The target is a DUF1367 family protein.

Target sequence: MELFCTNTARGLVPNYDSDFEEKKKLKIGEVYKVKVTKARNYHFHRKYFALINCAWEYQNQGVTDHFKNNVDLFRKTVEMSAGHCDTIYSIPRNEWIETPKSISFEKMDEIEFQTLYEKVKDVLFSVFLKKISEEEFMRNLVNF

Starting binder sequence: QTLYESLNPAAQRLYMFYLYIARHSKSPREALDFIKGFLNDDDFSDDDKRVKEYFIEYLLRRL

All structures and outcomes here are computed predictions, and none has been confirmed by experiment.

## Variant 1: F17A and D43S

Binder Phe17 rests against target Thr77, Val127 and Phe128, while binder Asp43 touches target Lys130 and forms a salt bridge with Lys131. Would F17A with D43S hurt the binder's grip?

Yes, predicted binding weakens, and the binder can no longer be placed reliably. Losing the ring probably leaves a hydrophobic gap, though the lost charge may also matter.

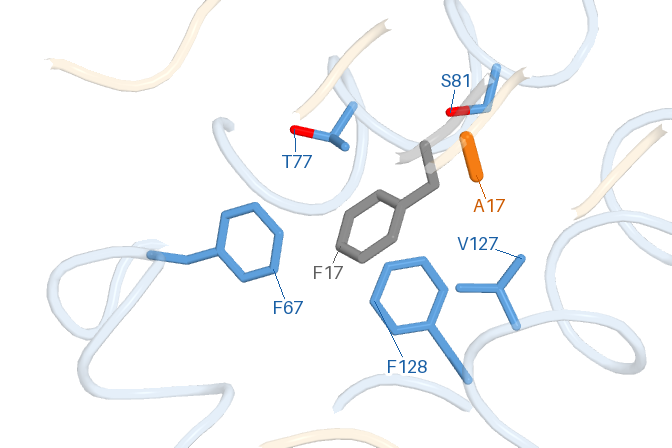
F17A, with the old side chain gray, the new one orange, and target residues including Thr77, Val127 and Phe128 blue. Dashes in these pictures mark polar contacts in a single prediction; some don't hold up in repeat predictions, and the text doesn't count them.

## Variant 2: R13H and R23Q

Binder Arg13 pairs with target Asp122 and touches Val123 and Ser126. Binder Arg23 pairs with target Glu98 and makes a backbone hydrogen bond to Arg93. Would R13H with R23Q make the binder better?

Probably, yes, and this becomes the parent sequence for further changes. His13 touches the same three residues without the salt bridge. Gln23 keeps the Arg93 bond, meets target Ile97 and hydrogen-bonds to Glu98's backbone. Shorter polar side chains may fit more closely, though neither change is tested alone.

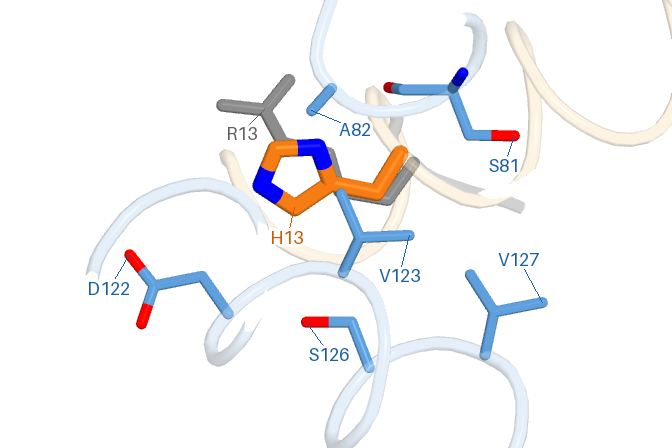
R13H beside target Asp122, Val123 and Ser126.

## Variant 3: A10L and D43E

Binder Ala10 grazes target Ser126, and binder Asp43 lies against target Lys130 and Lys131. Is binding tighter, looser or the same with A10L and D43E?

Much looser, by prediction, with no dependable binding arrangement. Leucine may crowd the first helix, or the longer glutamate may misplace the charge.

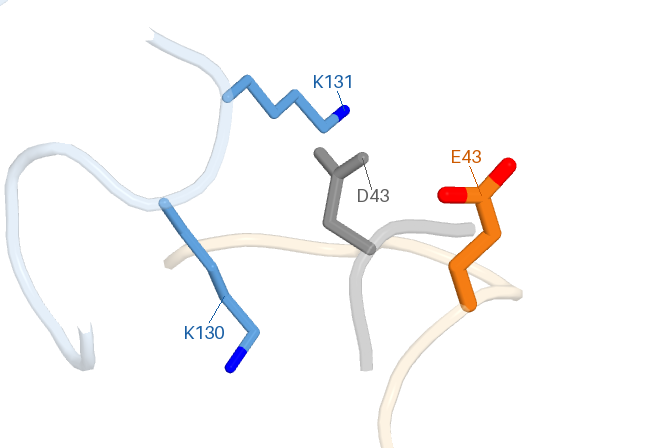
D43E near target Lys130 and Lys131.

## Variant 4: Q23L and F44G

Binder Gln23 contacts target Arg93, Ile97 and Glu98, while Phe44, in a binder loop, leans on target Lys130. Would Q23L with F44G hurt the grip?

Yes, binding is expected to weaken. Leu23 only brushes Arg93, and Gly44 has no consistent partner. Binder His24 also loses its bond to Glu98's backbone, and binder Asp43 its contact with Lys130. The missing amide or a floppier loop could be responsible.

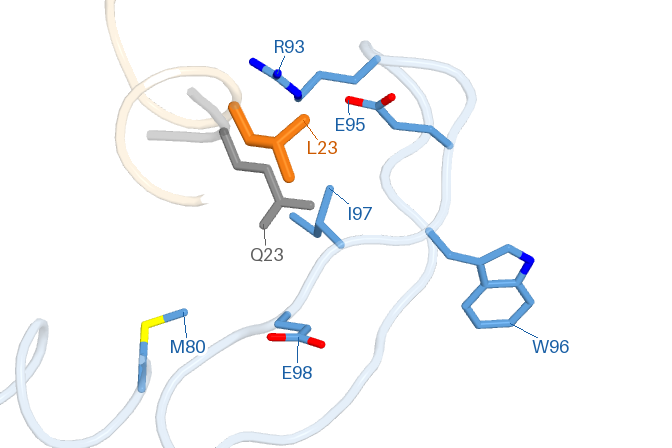
Q23L near target Arg93, Ile97 and Glu98.

## Variant 5: L14F and F38M

Binder Leu14 touches target Val127, and Phe38, on the binder's second helix, sits against target Val63, Val127 and Phe128. Would L14F with F38M improve the binder?

Probably not; it looks far worse, and its position on the target becomes uncertain. Both replacements are hydrophobic, which suggests that shape also matters at this patch.

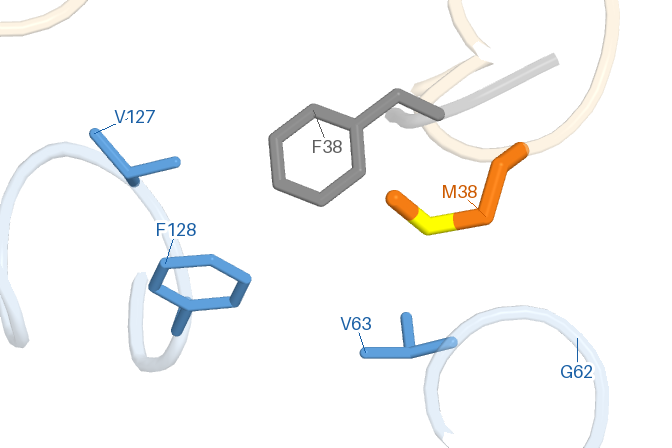
F38M beside target Val63, Val127 and Phe128.

## Variant 6: H13L and F38M

Binder His13 meets target Asp122, Val123 and Ser126, while binder Phe38 covers the patch around Val127. Do H13L and F38M leave binding tighter, looser or the same?

Far looser in the prediction, which finds no convincing placement. F38M appears in two large setbacks, making it a suspect, but neither variant isolates it.

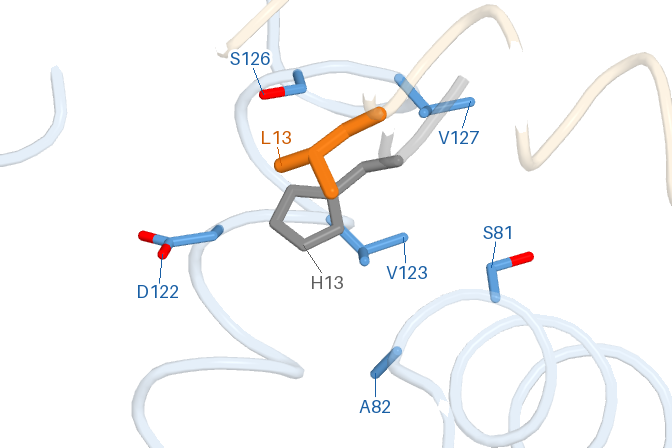
H13L beside target Asp122, Val123 and Ser126.

## Variant 7: K26Y and D48A

Binder Lys26 sits in a loop near the like-charged target Lys68. Asp48, on the binder's third helix, forms a salt bridge with target Lys130. Would K26Y with D48A loosen the grip?

Yes, modelled binding weakens. Neither new residue holds a target contact, and binder Asp43 stops nestling against Lys130 and Lys131, although binder Leu19 gains target Met80. Losing the bridge may outweigh any relief from repulsion.

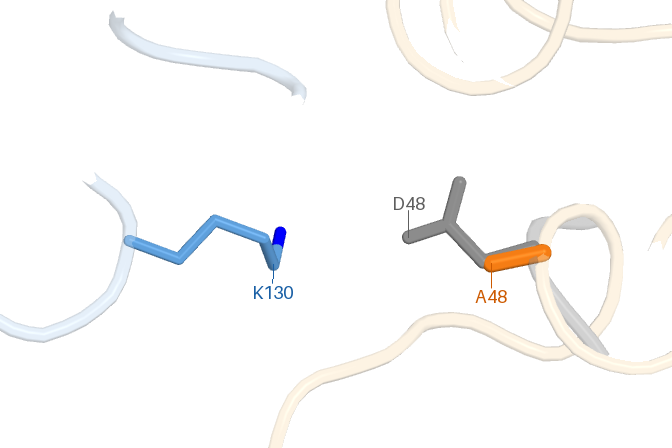
D48A near target Lys130.

## Variant 8: Q23F

Binder Gln23 touches Ile97 on a target strand and hydrogen-bonds to the backbone of neighboring Glu98. Would Q23F make the binder better?

Probably not; it looks much worse. Phe23 touches target Glu95 and Ile97 and retains the backbone bond to Arg93, but the Glu98 bond disappears. Extra nonpolar contact apparently cannot replace it.

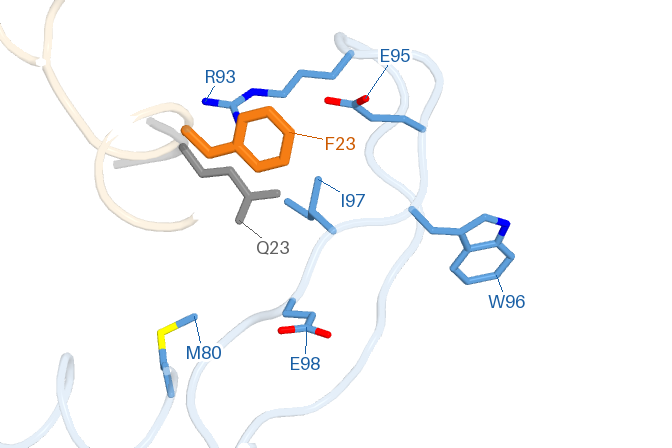
Q23F beside target Arg93, Glu95, Ile97 and Glu98.

## Variant 9: H13N

Binder His13 faces Asp122, Val123 and Ser126 on a target helix. What is the verdict on H13N: tighter, looser or the same?

About the same, as computed, so the parent sequence stays. Asn13 loses Asp122, keeps the other two and adds a hydrogen bond to Ser126, perhaps an even trade.

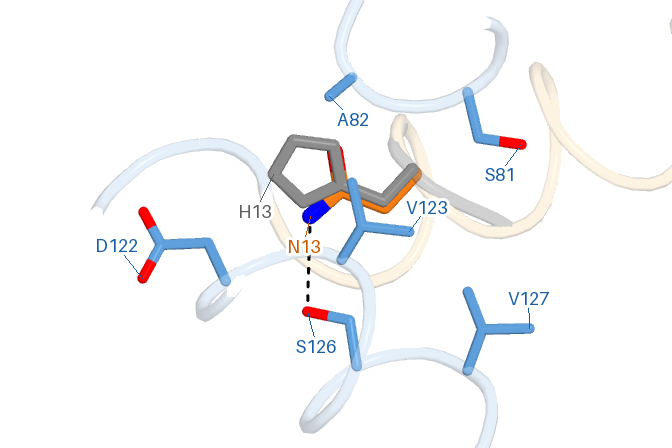
H13N beside target Asp122, Val123 and Ser126.

## Variant 10: F34I and F44Y

Phe34, on the binder's second helix, contacts target His66, and binder Phe44 contacts target Lys130. Would F34I with F44Y hurt the grip?

Yes, predicted binding falls sharply, leaving no trustworthy model of the complex. Branched isoleucine may fit His66 poorly, or the loop may not accommodate tyrosine's hydroxyl.

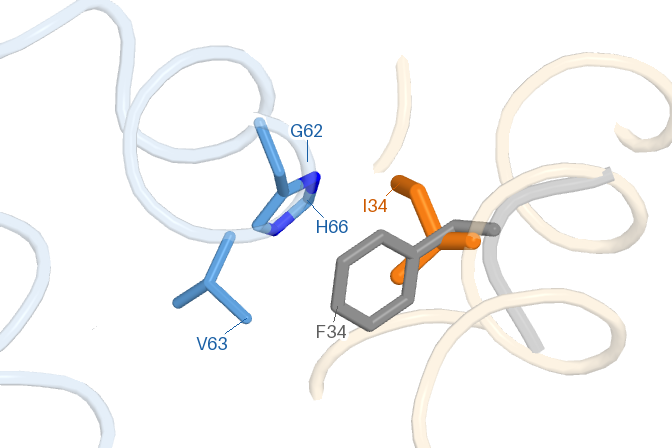
F34I near target Gly62, Val63 and His66.

## Variant 11: A22E

Ala22, on the binder's first helix, makes a backbone hydrogen bond to target Arg93. Would A22E improve the binder?

Probably not; it looks far worse, with no clear seat on the target. A backbone bond needs no particular side chain, so that contact does not explain the result.

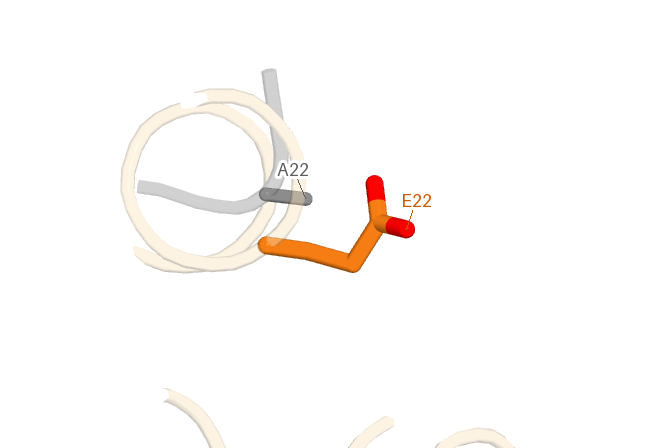
A22E, with no target residue close enough to draw.

## Variant 12: F44L

Binder Phe44 lies against target Lys130. Does F44L give tighter, looser or unchanged binding?

Much tighter, according to the prediction, and this becomes the parent sequence. Leu44 only skims Lys130, and binder Asp43 loses its contact with that lysine. The contacts do not explain the gain; leucine might suit the binder's own fold better.

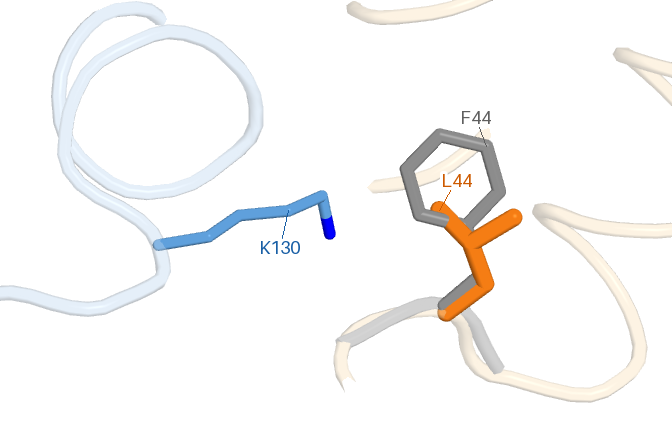
F44L near target Lys130.

## Variant 13: H13N alongside Leu44

In the new parent sequence, binder His13 still touches target Asp122, Val123 and Ser126. Would H13N hurt the grip now?

No, binding is expected to hold roughly steady, and His13 stays. Asn13 again exchanges the Asp122 contact for a hydrogen bond to Ser126, suggesting that either polar residue fits.

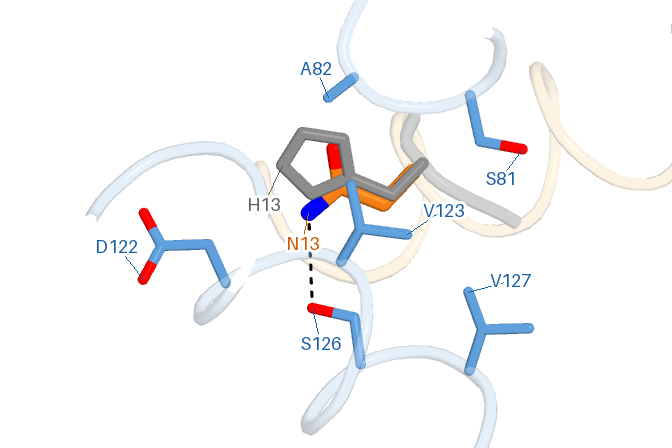
H13N near target Asp122, Val123 and Ser126.

## Variant 14: L19K and Y20I

On the binder's first helix, Leu19 just reaches target Glu98, and Tyr20 rests on target Thr77 and Met80. Would L19K with Y20I make the binder better?

Probably, yes, and both changes enter the parent sequence. Lys19 forms a salt bridge with Glu98, while Ile20 touches Met80 and Glu98. Binder Gln23 gains another hydrogen bond to Glu98, and binder His24 meets Met80. This network plausibly explains the gain, though the two changes cannot be credited separately.

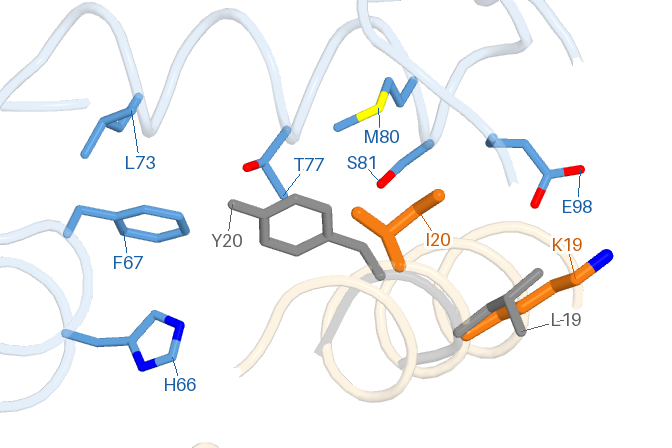
Y20I and L19K near target Thr77, Met80 and Glu98.

## Variant 15: Q23Y and F34L

Binder Gln23 touches target Ile97 and bonds to Glu98's backbone and side chain, while binder Phe34 meets target His66. Is binding tighter, looser or the same with Q23Y and F34L?

It is predicted to be far looser. Leu34 keeps His66, and Tyr23 keeps Ile97 and makes a backbone bond to target Arg93. Nearby contacts shift, and position 23 loses its hydrogen bonds to Glu98, a likely cause given the Q23F result.

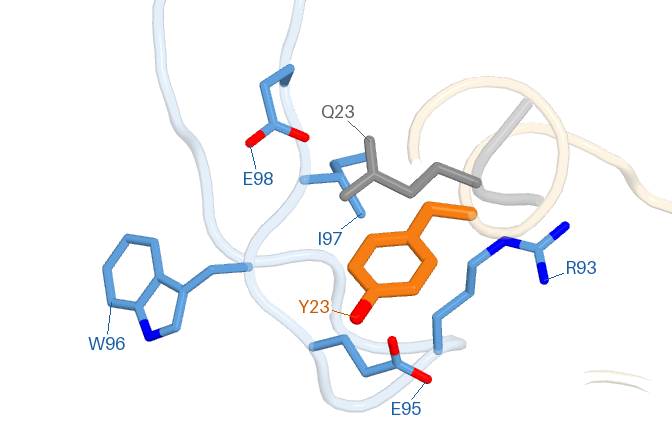
Q23Y beside target Arg93, Ile97 and Glu98.

## Variant 16: A10P and H13N

Binder Ala10 lightly contacts target Ser126, which binder His13 touches along with Asp122 and Val123. Would A10P with H13N weaken the grip?

No, computed binding stays about level, and neither change is kept. Pro10 grazes Ser126, and Asn13 again hydrogen-bonds to it. Proline may be tolerated because it sits near the start of the helix.

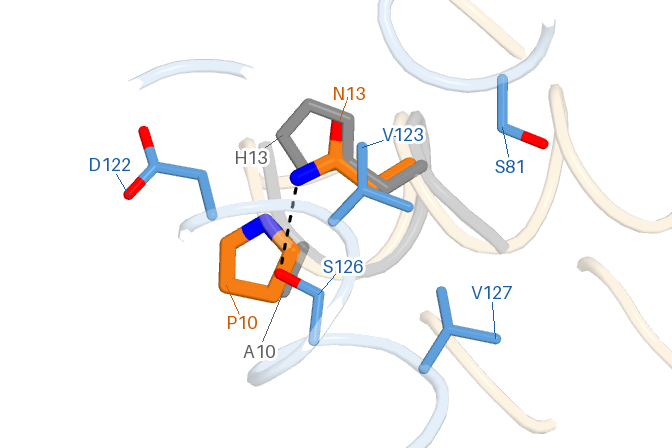
H13N and A10P near target Asp122, Val123 and Ser126.

## What this target wants

Variant 14 ranks highest, with predicted binding far better than the start. It carries R13H, L19K, Y20I, R23Q and F44L.

Final sequence: QTLYESLNPAAQHLYMFYKIIAQHSKSPREALDFIKGFLNDDDLSDDDKRVKEYFIEYLLRRL

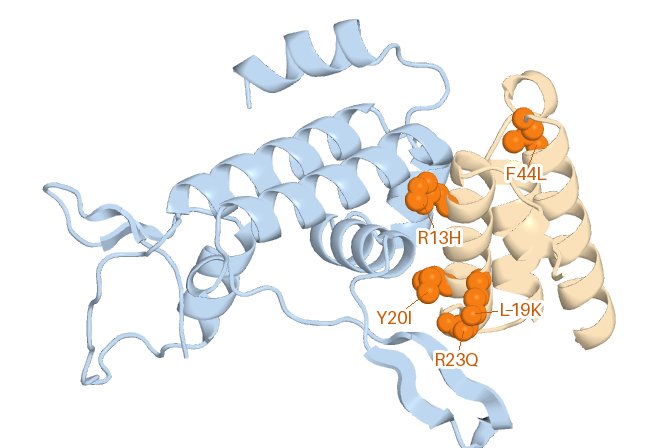
The final complex, with the target pale blue, the binder pale orange and the changed side chains as orange spheres.

The predictions favor a hydrophobic center, with binder Leu14, Phe17 and Phe38 around target Val127, and binder Ile21 and Phe34 against target His66. Around target Glu98, they favor a positive charge at binder position 19 together with isoleucine at 20 and a hydrogen-bonding glutamine at 23. Binder position 13 suits a compact polar residue, histidine or asparagine. Binder Asp43 and Asp48 supply negative charges for target Lys131 and Lys130, and leucine at binder position 44 gives the only gain traced to a single change.

The predictions argue most directly against an aromatic ring at binder position 23 and glutamate at 22. Replacing the binder's Phe17, Phe34, Phe38, Asp43 or Asp48 also looks risky, although that evidence comes only from paired changes.